Q: The target is a DUF6508 domain-containing protein from Neobacillus: MNYKKQIDYIPYFANDKTEFCKWISGYPNYDDRLGDFINSIYETDLLKKDYLDDINGKITDKDIIKAIPTSNFELLKSILTYYVRQERFCDGIWAMAAKEKVFLKILYRLREIVGQ

The starting nanobody, numbered sequentially, is: QVQLQESGGGSVQAGGSLRLSCVASGSILRVLFFDWYRQAPGKQRELVAGITINGIIEYGDFVKGRFTISRDNAKNTVYLQMDSLKPEDTAVYYCAAIVYSIGRKLQRYWGHGTQVTVSS

All structures and binding outcomes here are computed predictions rather than laboratory measurements.

In the binder's CDR3, Leu106 packs against the target's Gly35, Ile38 and Trp94. What does L106Y do?

A: It is expected to reduce affinity sharply, and no reliable binding arrangement emerges. Tyrosine is probably too bulky for this hydrophobic spot.

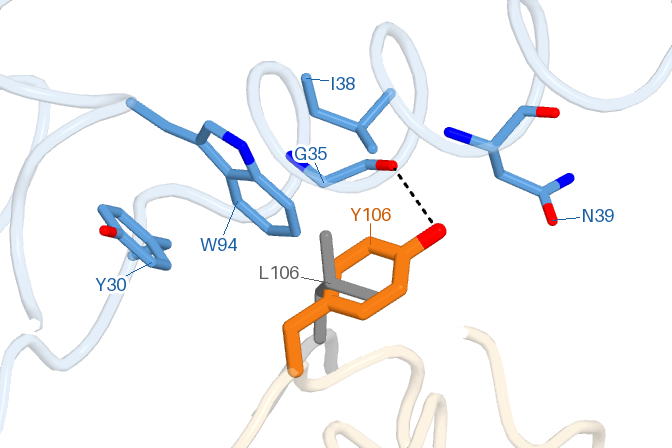
L106Y beside target Gly35, Ile38 and Trp94, with the old side chain gray, the new one orange and target residues blue. Throughout, dashed lines are the polar contacts of just the one model drawn; the text goes by what most predictions agree on, which may be fewer bonds.

Q: Asn54 in CDR2 only grazes the target's Tyr42, Thr44, Leu47 and Lys49. What about N54R?

A: This variant is predicted to bind better and becomes the working design. Arg54 packs against target Thr44 and hydrogen-bonds to the backbone of Glu43 and Thr44. Its longer reach likely outweighs hydrogen bonds lost elsewhere.

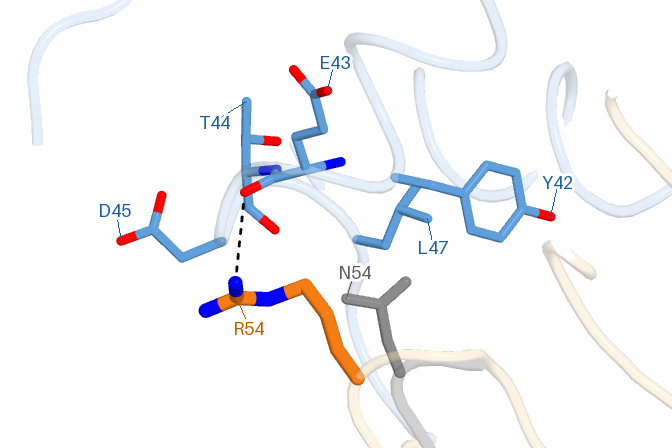
N54R near target Tyr42, Glu43 and Thr44.

Q: Leu32 in CDR1 rests on target Asn39 and Tyr42. How does L32R fare?

A: The predicted loss is large, with no dependable placement on the target. A long, charged side chain probably fits poorly where leucine packs.

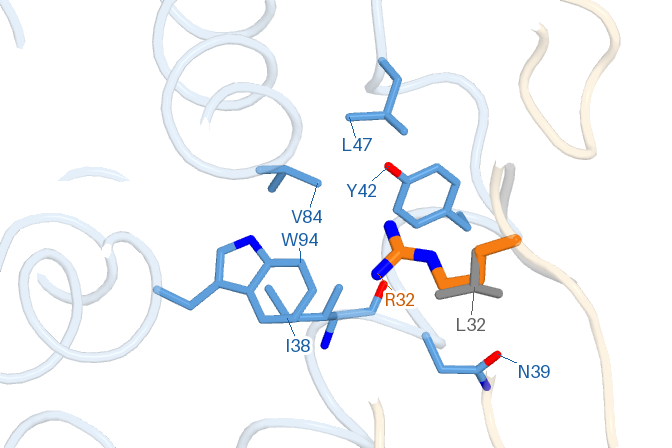
L32R overlaid on the working design's pose, near target Asn39, Tyr42 and Trp94.

Q: Gly50 in CDR2 has only faint contact with target Arg88. What happens with G50E?

A: It is predicted to bind much worse. Glu50 forms salt bridges with target Arg85 and Arg88, but binder Asp35 loses its bridge to Arg88, and nearby packing suffers. The added side chain may crowd an already well-paired site.

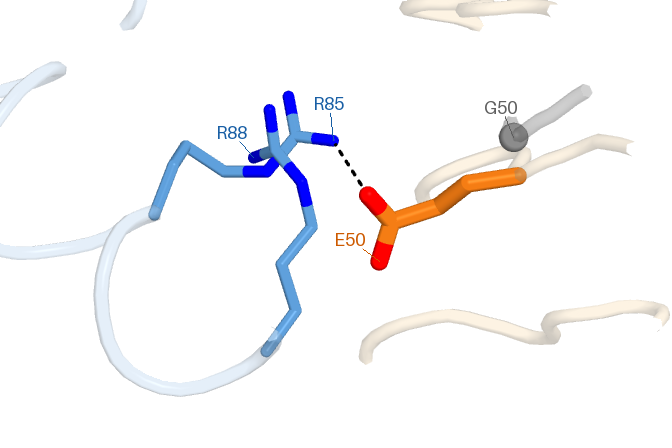
G50E with target Arg85 and Arg88.

Q: Arg30 in CDR1 hydrogen-bonds to target Asn39 and forms a salt bridge with Glu43. What about R30S?

A: Predicted affinity is essentially unchanged, and Arg30 stays. Serine keeps the hydrogen bond to Asn39, suggesting that the salt bridge adds little.

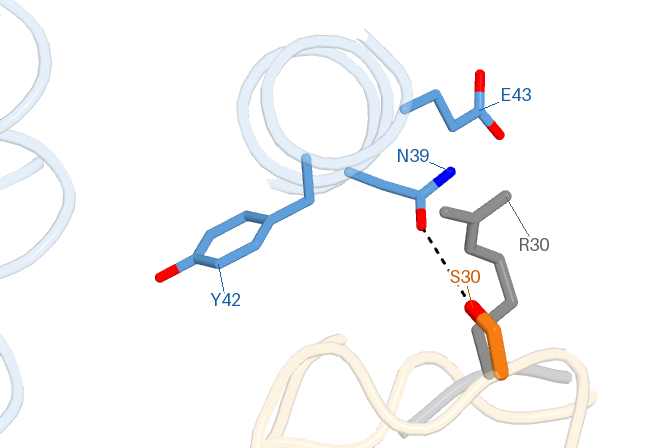
R30S near target Asn39 and Glu43.

Q: L32F+E58M changes the leucine on target Asn39 and Tyr42, and a CDR2 glutamate salt-bridged to Arg85 and Arg88. What follows?

A: A large predicted loss, without a trustworthy model of the complex. Methionine cannot pair with those charges and phenylalanine adds bulk, so either could be responsible.

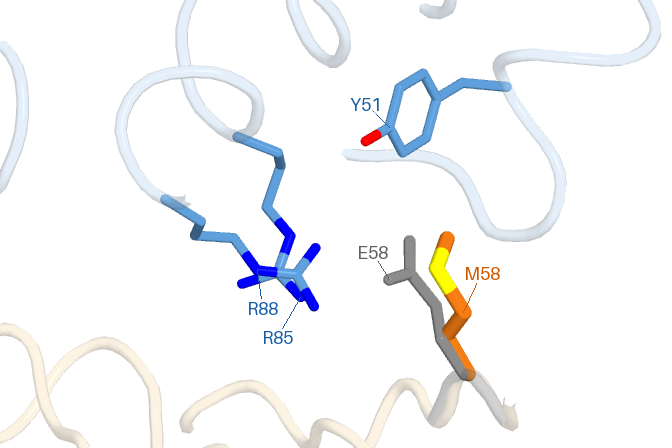
E58M overlaid on the working design's pose, near target Arg85 and Arg88.

Q: Asp35 in CDR1 pairs with target Arg88, while Gly103 in CDR3 brushes target Asp32. How does D35R+G103T do?

A: The pair is expected to reduce affinity greatly, and its placement is uncertain. Repulsion between the new arginine and Arg88 is plausible, though the threonine may contribute.

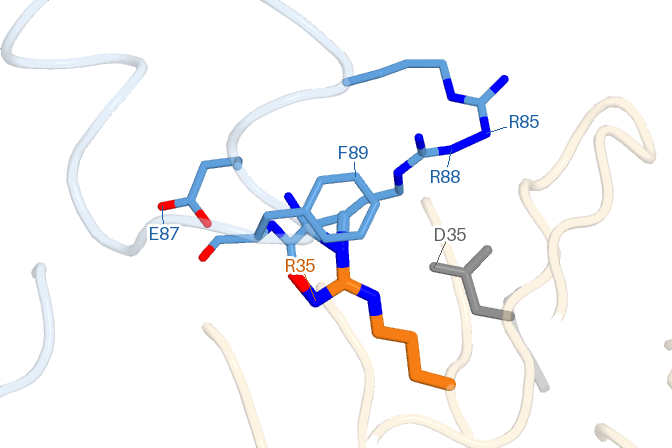
D35R near target Arg85 and Arg88.

Q: Back at Gly50, just touching target Arg88, what does G50F do?

A: It is predicted to bind far worse, with no convincing docked structure. Since both acidic and aromatic replacements lose, this position probably has little room.

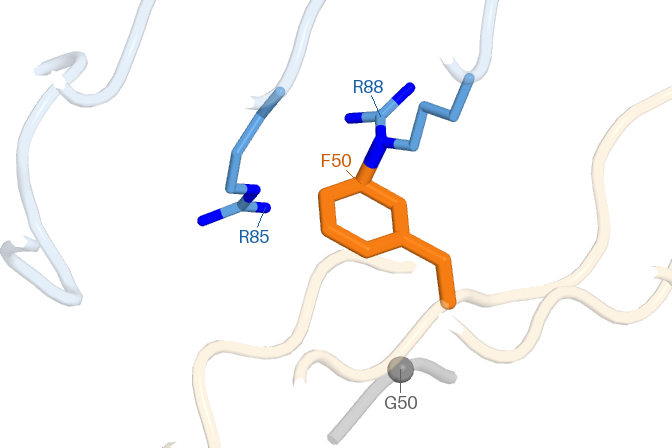
G50F with target Arg85 and Arg88.

Q: Glu58 bridges to target Arg85 and Arg88. In CDR3, Arg108 packs on Arg88 and hydrogen-bonds to the backbone of Glu87 and Arg88. What about E58Q+R108Q?

A: This is a predicted loss. Gln58 has a hydrogen bond to Arg88 in place of the salt bridges, and Gln108 scarcely reaches the target. Both changes may matter, but their shares are unknown.

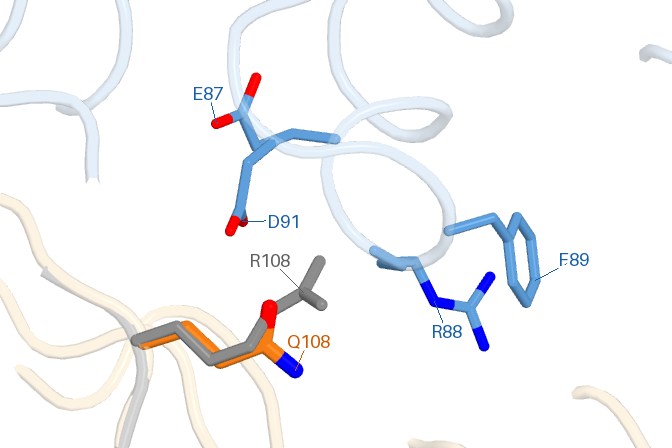
R108Q near target Glu87, Arg88 and Asp91.

Q: Leu32 touches target Asn39 and Tyr42, and Thr52 in CDR2 also packs on Tyr42. How does L32F+T52Y fare?

A: It is expected to reduce affinity substantially. Phe32 adds contacts with target Ile38 and Trp94, but Tyr52 lies against target Leu47 instead, and binder Phe33 also leaves Tyr42. Together, the new rings may disrupt the fit around that tyrosine.

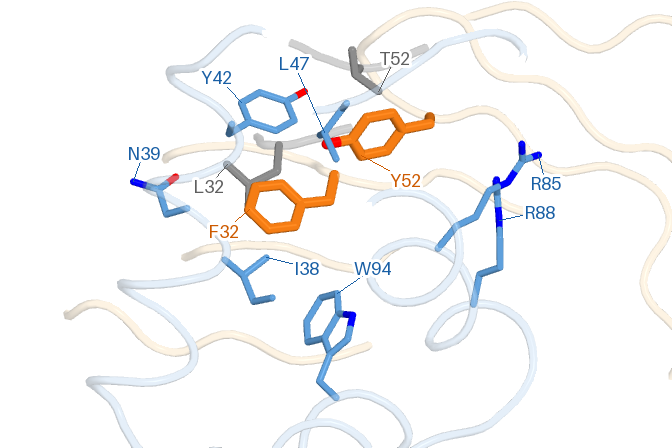
L32F+T52Y near target Tyr42, Leu47 and Trp94.

Q: Tyr100 in CDR3 hydrogen-bonds to target Asp36 and packs on Asn39. What does Y100W do?

A: The variant is predicted to bind much worse, and how it would sit is unclear. Tryptophan is larger and lacks the hydroxyl that likely suits Asp36.

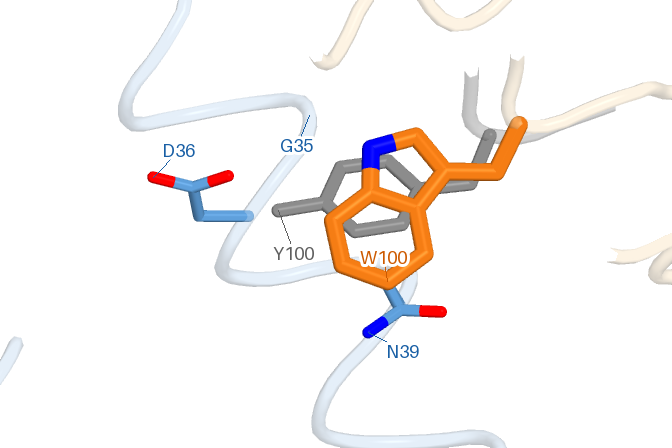
Y100W near target Asp36 and Asn39.

Q: Ile56 in CDR2 lies against target Leu47 and Lys49. What about I56L?

A: It is expected to enhance affinity and joins Arg54 in the working design. Leu56 also reaches target Lys48, so its different branching may suit this loop, although binder Ile98 and Arg108 lose some contact.

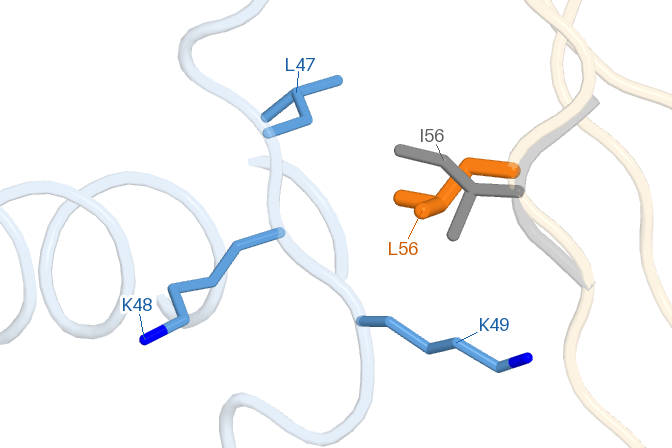
I56L with target Leu47, Lys48 and Lys49.

Q: Phe33 in CDR1 packs on target Tyr42 and Arg88, and Leu106 on Gly35, Ile38 and Trp94. What happens with F33D+L106I?

A: There is a predicted gain, and both mutations enter the working design. Asp33 still packs on Tyr42, now hydrogen-bonds to it and forms a salt bridge with Arg85. Ile106 keeps leucine's contacts and adds target Tyr30. This variant alone cannot divide the credit.

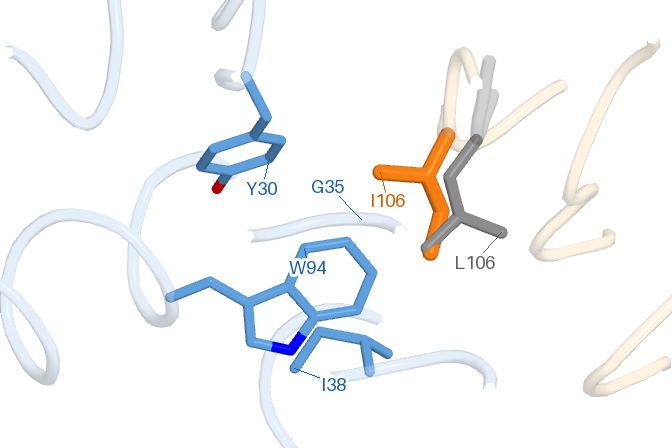
L106I with target Tyr30, Gly35, Ile38 and Trp94.

Q: Asp35 packs and pairs with target Arg88, while Tyr100 contacts Asp36 and Asn39. How does D35E+Y100V do?

A: It is predicted to bind far worse. Glu35 keeps the packing without the salt bridge, and Val100 touches Asn39 but loses the hydrogen bond to Asp36. Either missing polar contact could explain it.

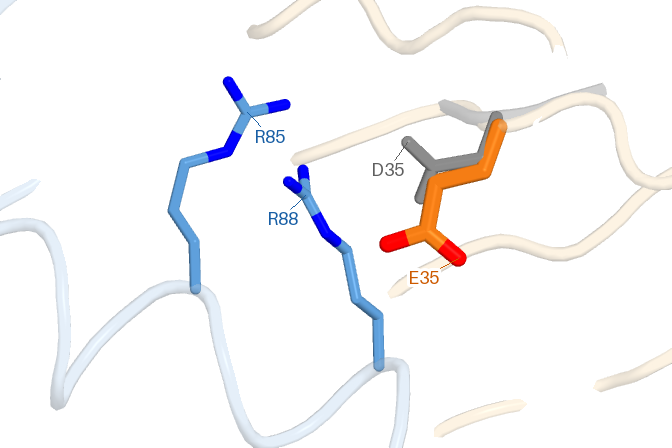
D35E near target Arg85 and Arg88.

Q: L56E+Y100V changes the leucine on target Leu47, Lys48 and Lys49, and the tyrosine on Asp36 and Asn39. What is the result?

A: The predicted loss is large. Glu56 only grazes Leu47, forming no salt bridge with the lysines, and Val100 hardly meets Asn39. Lost packing and the missing hydroxyl probably matter, though neither mutation is isolated.

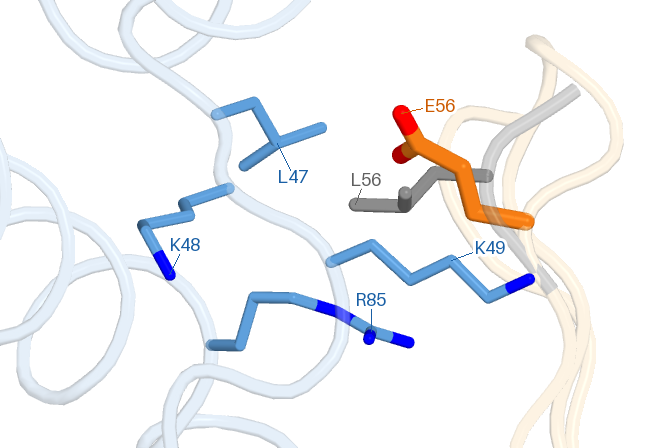
L56E near target Leu47, Lys48 and Lys49.

Q: Gly103 sits just within reach of target Asp32. What about G103S?

A: Expected affinity is about the same, so glycine stays. Ser103 makes no lasting target contact, suggesting a peripheral position.

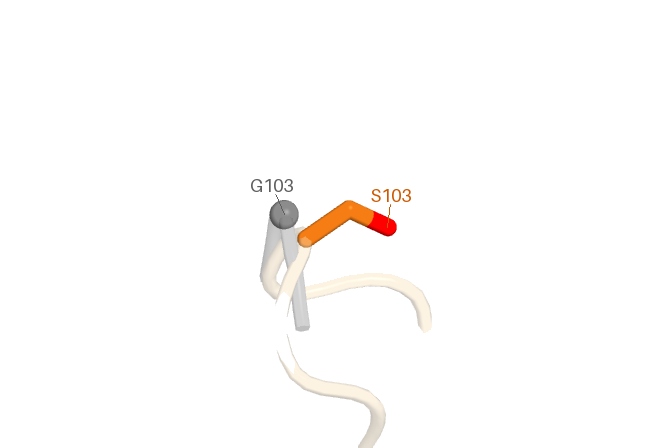
G103S, with no target residue close enough to draw.

Q: Asp33 packs on and hydrogen-bonds to target Tyr42, and pairs with Arg85. What does the reversion D33F do?

A: It is expected to reduce affinity, so Asp33 stays. Phe33 packs on Tyr42 and Arg88 without those polar bonds, and the binder's framework loses contacts with target Arg88 and Phe89. With Ile106 held constant, this indicates that aspartate itself helps.

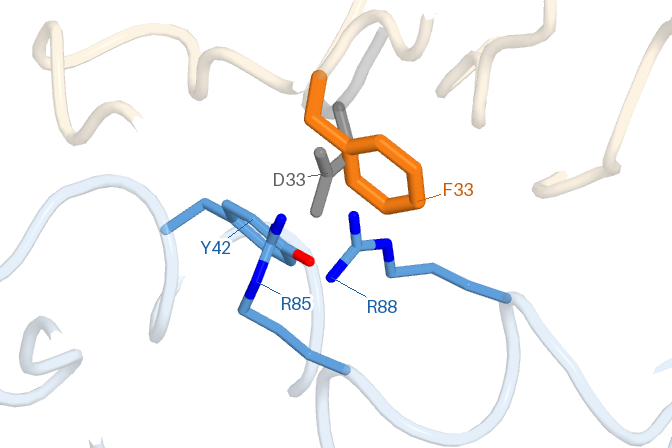
D33F with target Tyr42, Arg85 and Arg88.

Q: Which design is best overall?

A: The one carrying F33D+N54R+I56L+L106I, predicted to bind far better than the start, with a confidently modelled interface: QVQLQESGGGSVQAGGSLRLSCVASGSILRVLDFDWYRQAPGKQRELVAGITIRGLIEYGDFVKGRFTISRDNAKNTVYLQMDSLKPEDTAVYYCAAIVYSIGRKIQRYWGHGTQVTVSS

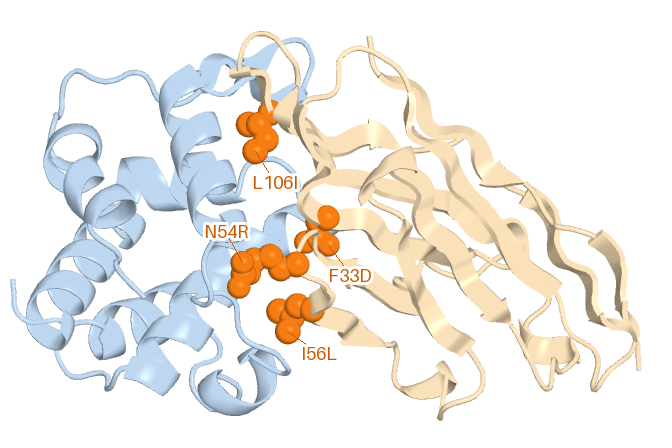
The whole final complex, with the target pale blue, the binder pale orange and side chains that differ from the start as orange spheres.

Q: What does this target want from a binder?

A: The predictions favor acidic side chains facing the target's Arg85 and Arg88, supplied by binder Asp33, Asp35 and Glu58. They favor aliphatic packing from Leu32 against target Tyr42, Leu56 against the loop around Lys48, and leucine or isoleucine at 106 against Trp94. Binder Arg54 and Arg108 reach the target's backbone, while Tyr100 hydrogen-bonds to target Asp36. Support for positions 35, 58 and 108 comes from paired mutations and is less certain.

Binder positions 30 and 103 tolerate serine. The predictions argue against enlarging Gly50, placing arginine at 32, adding bulk at 106 or replacing Tyr100. Even new salt bridges can accompany a predicted loss when existing contacts give way.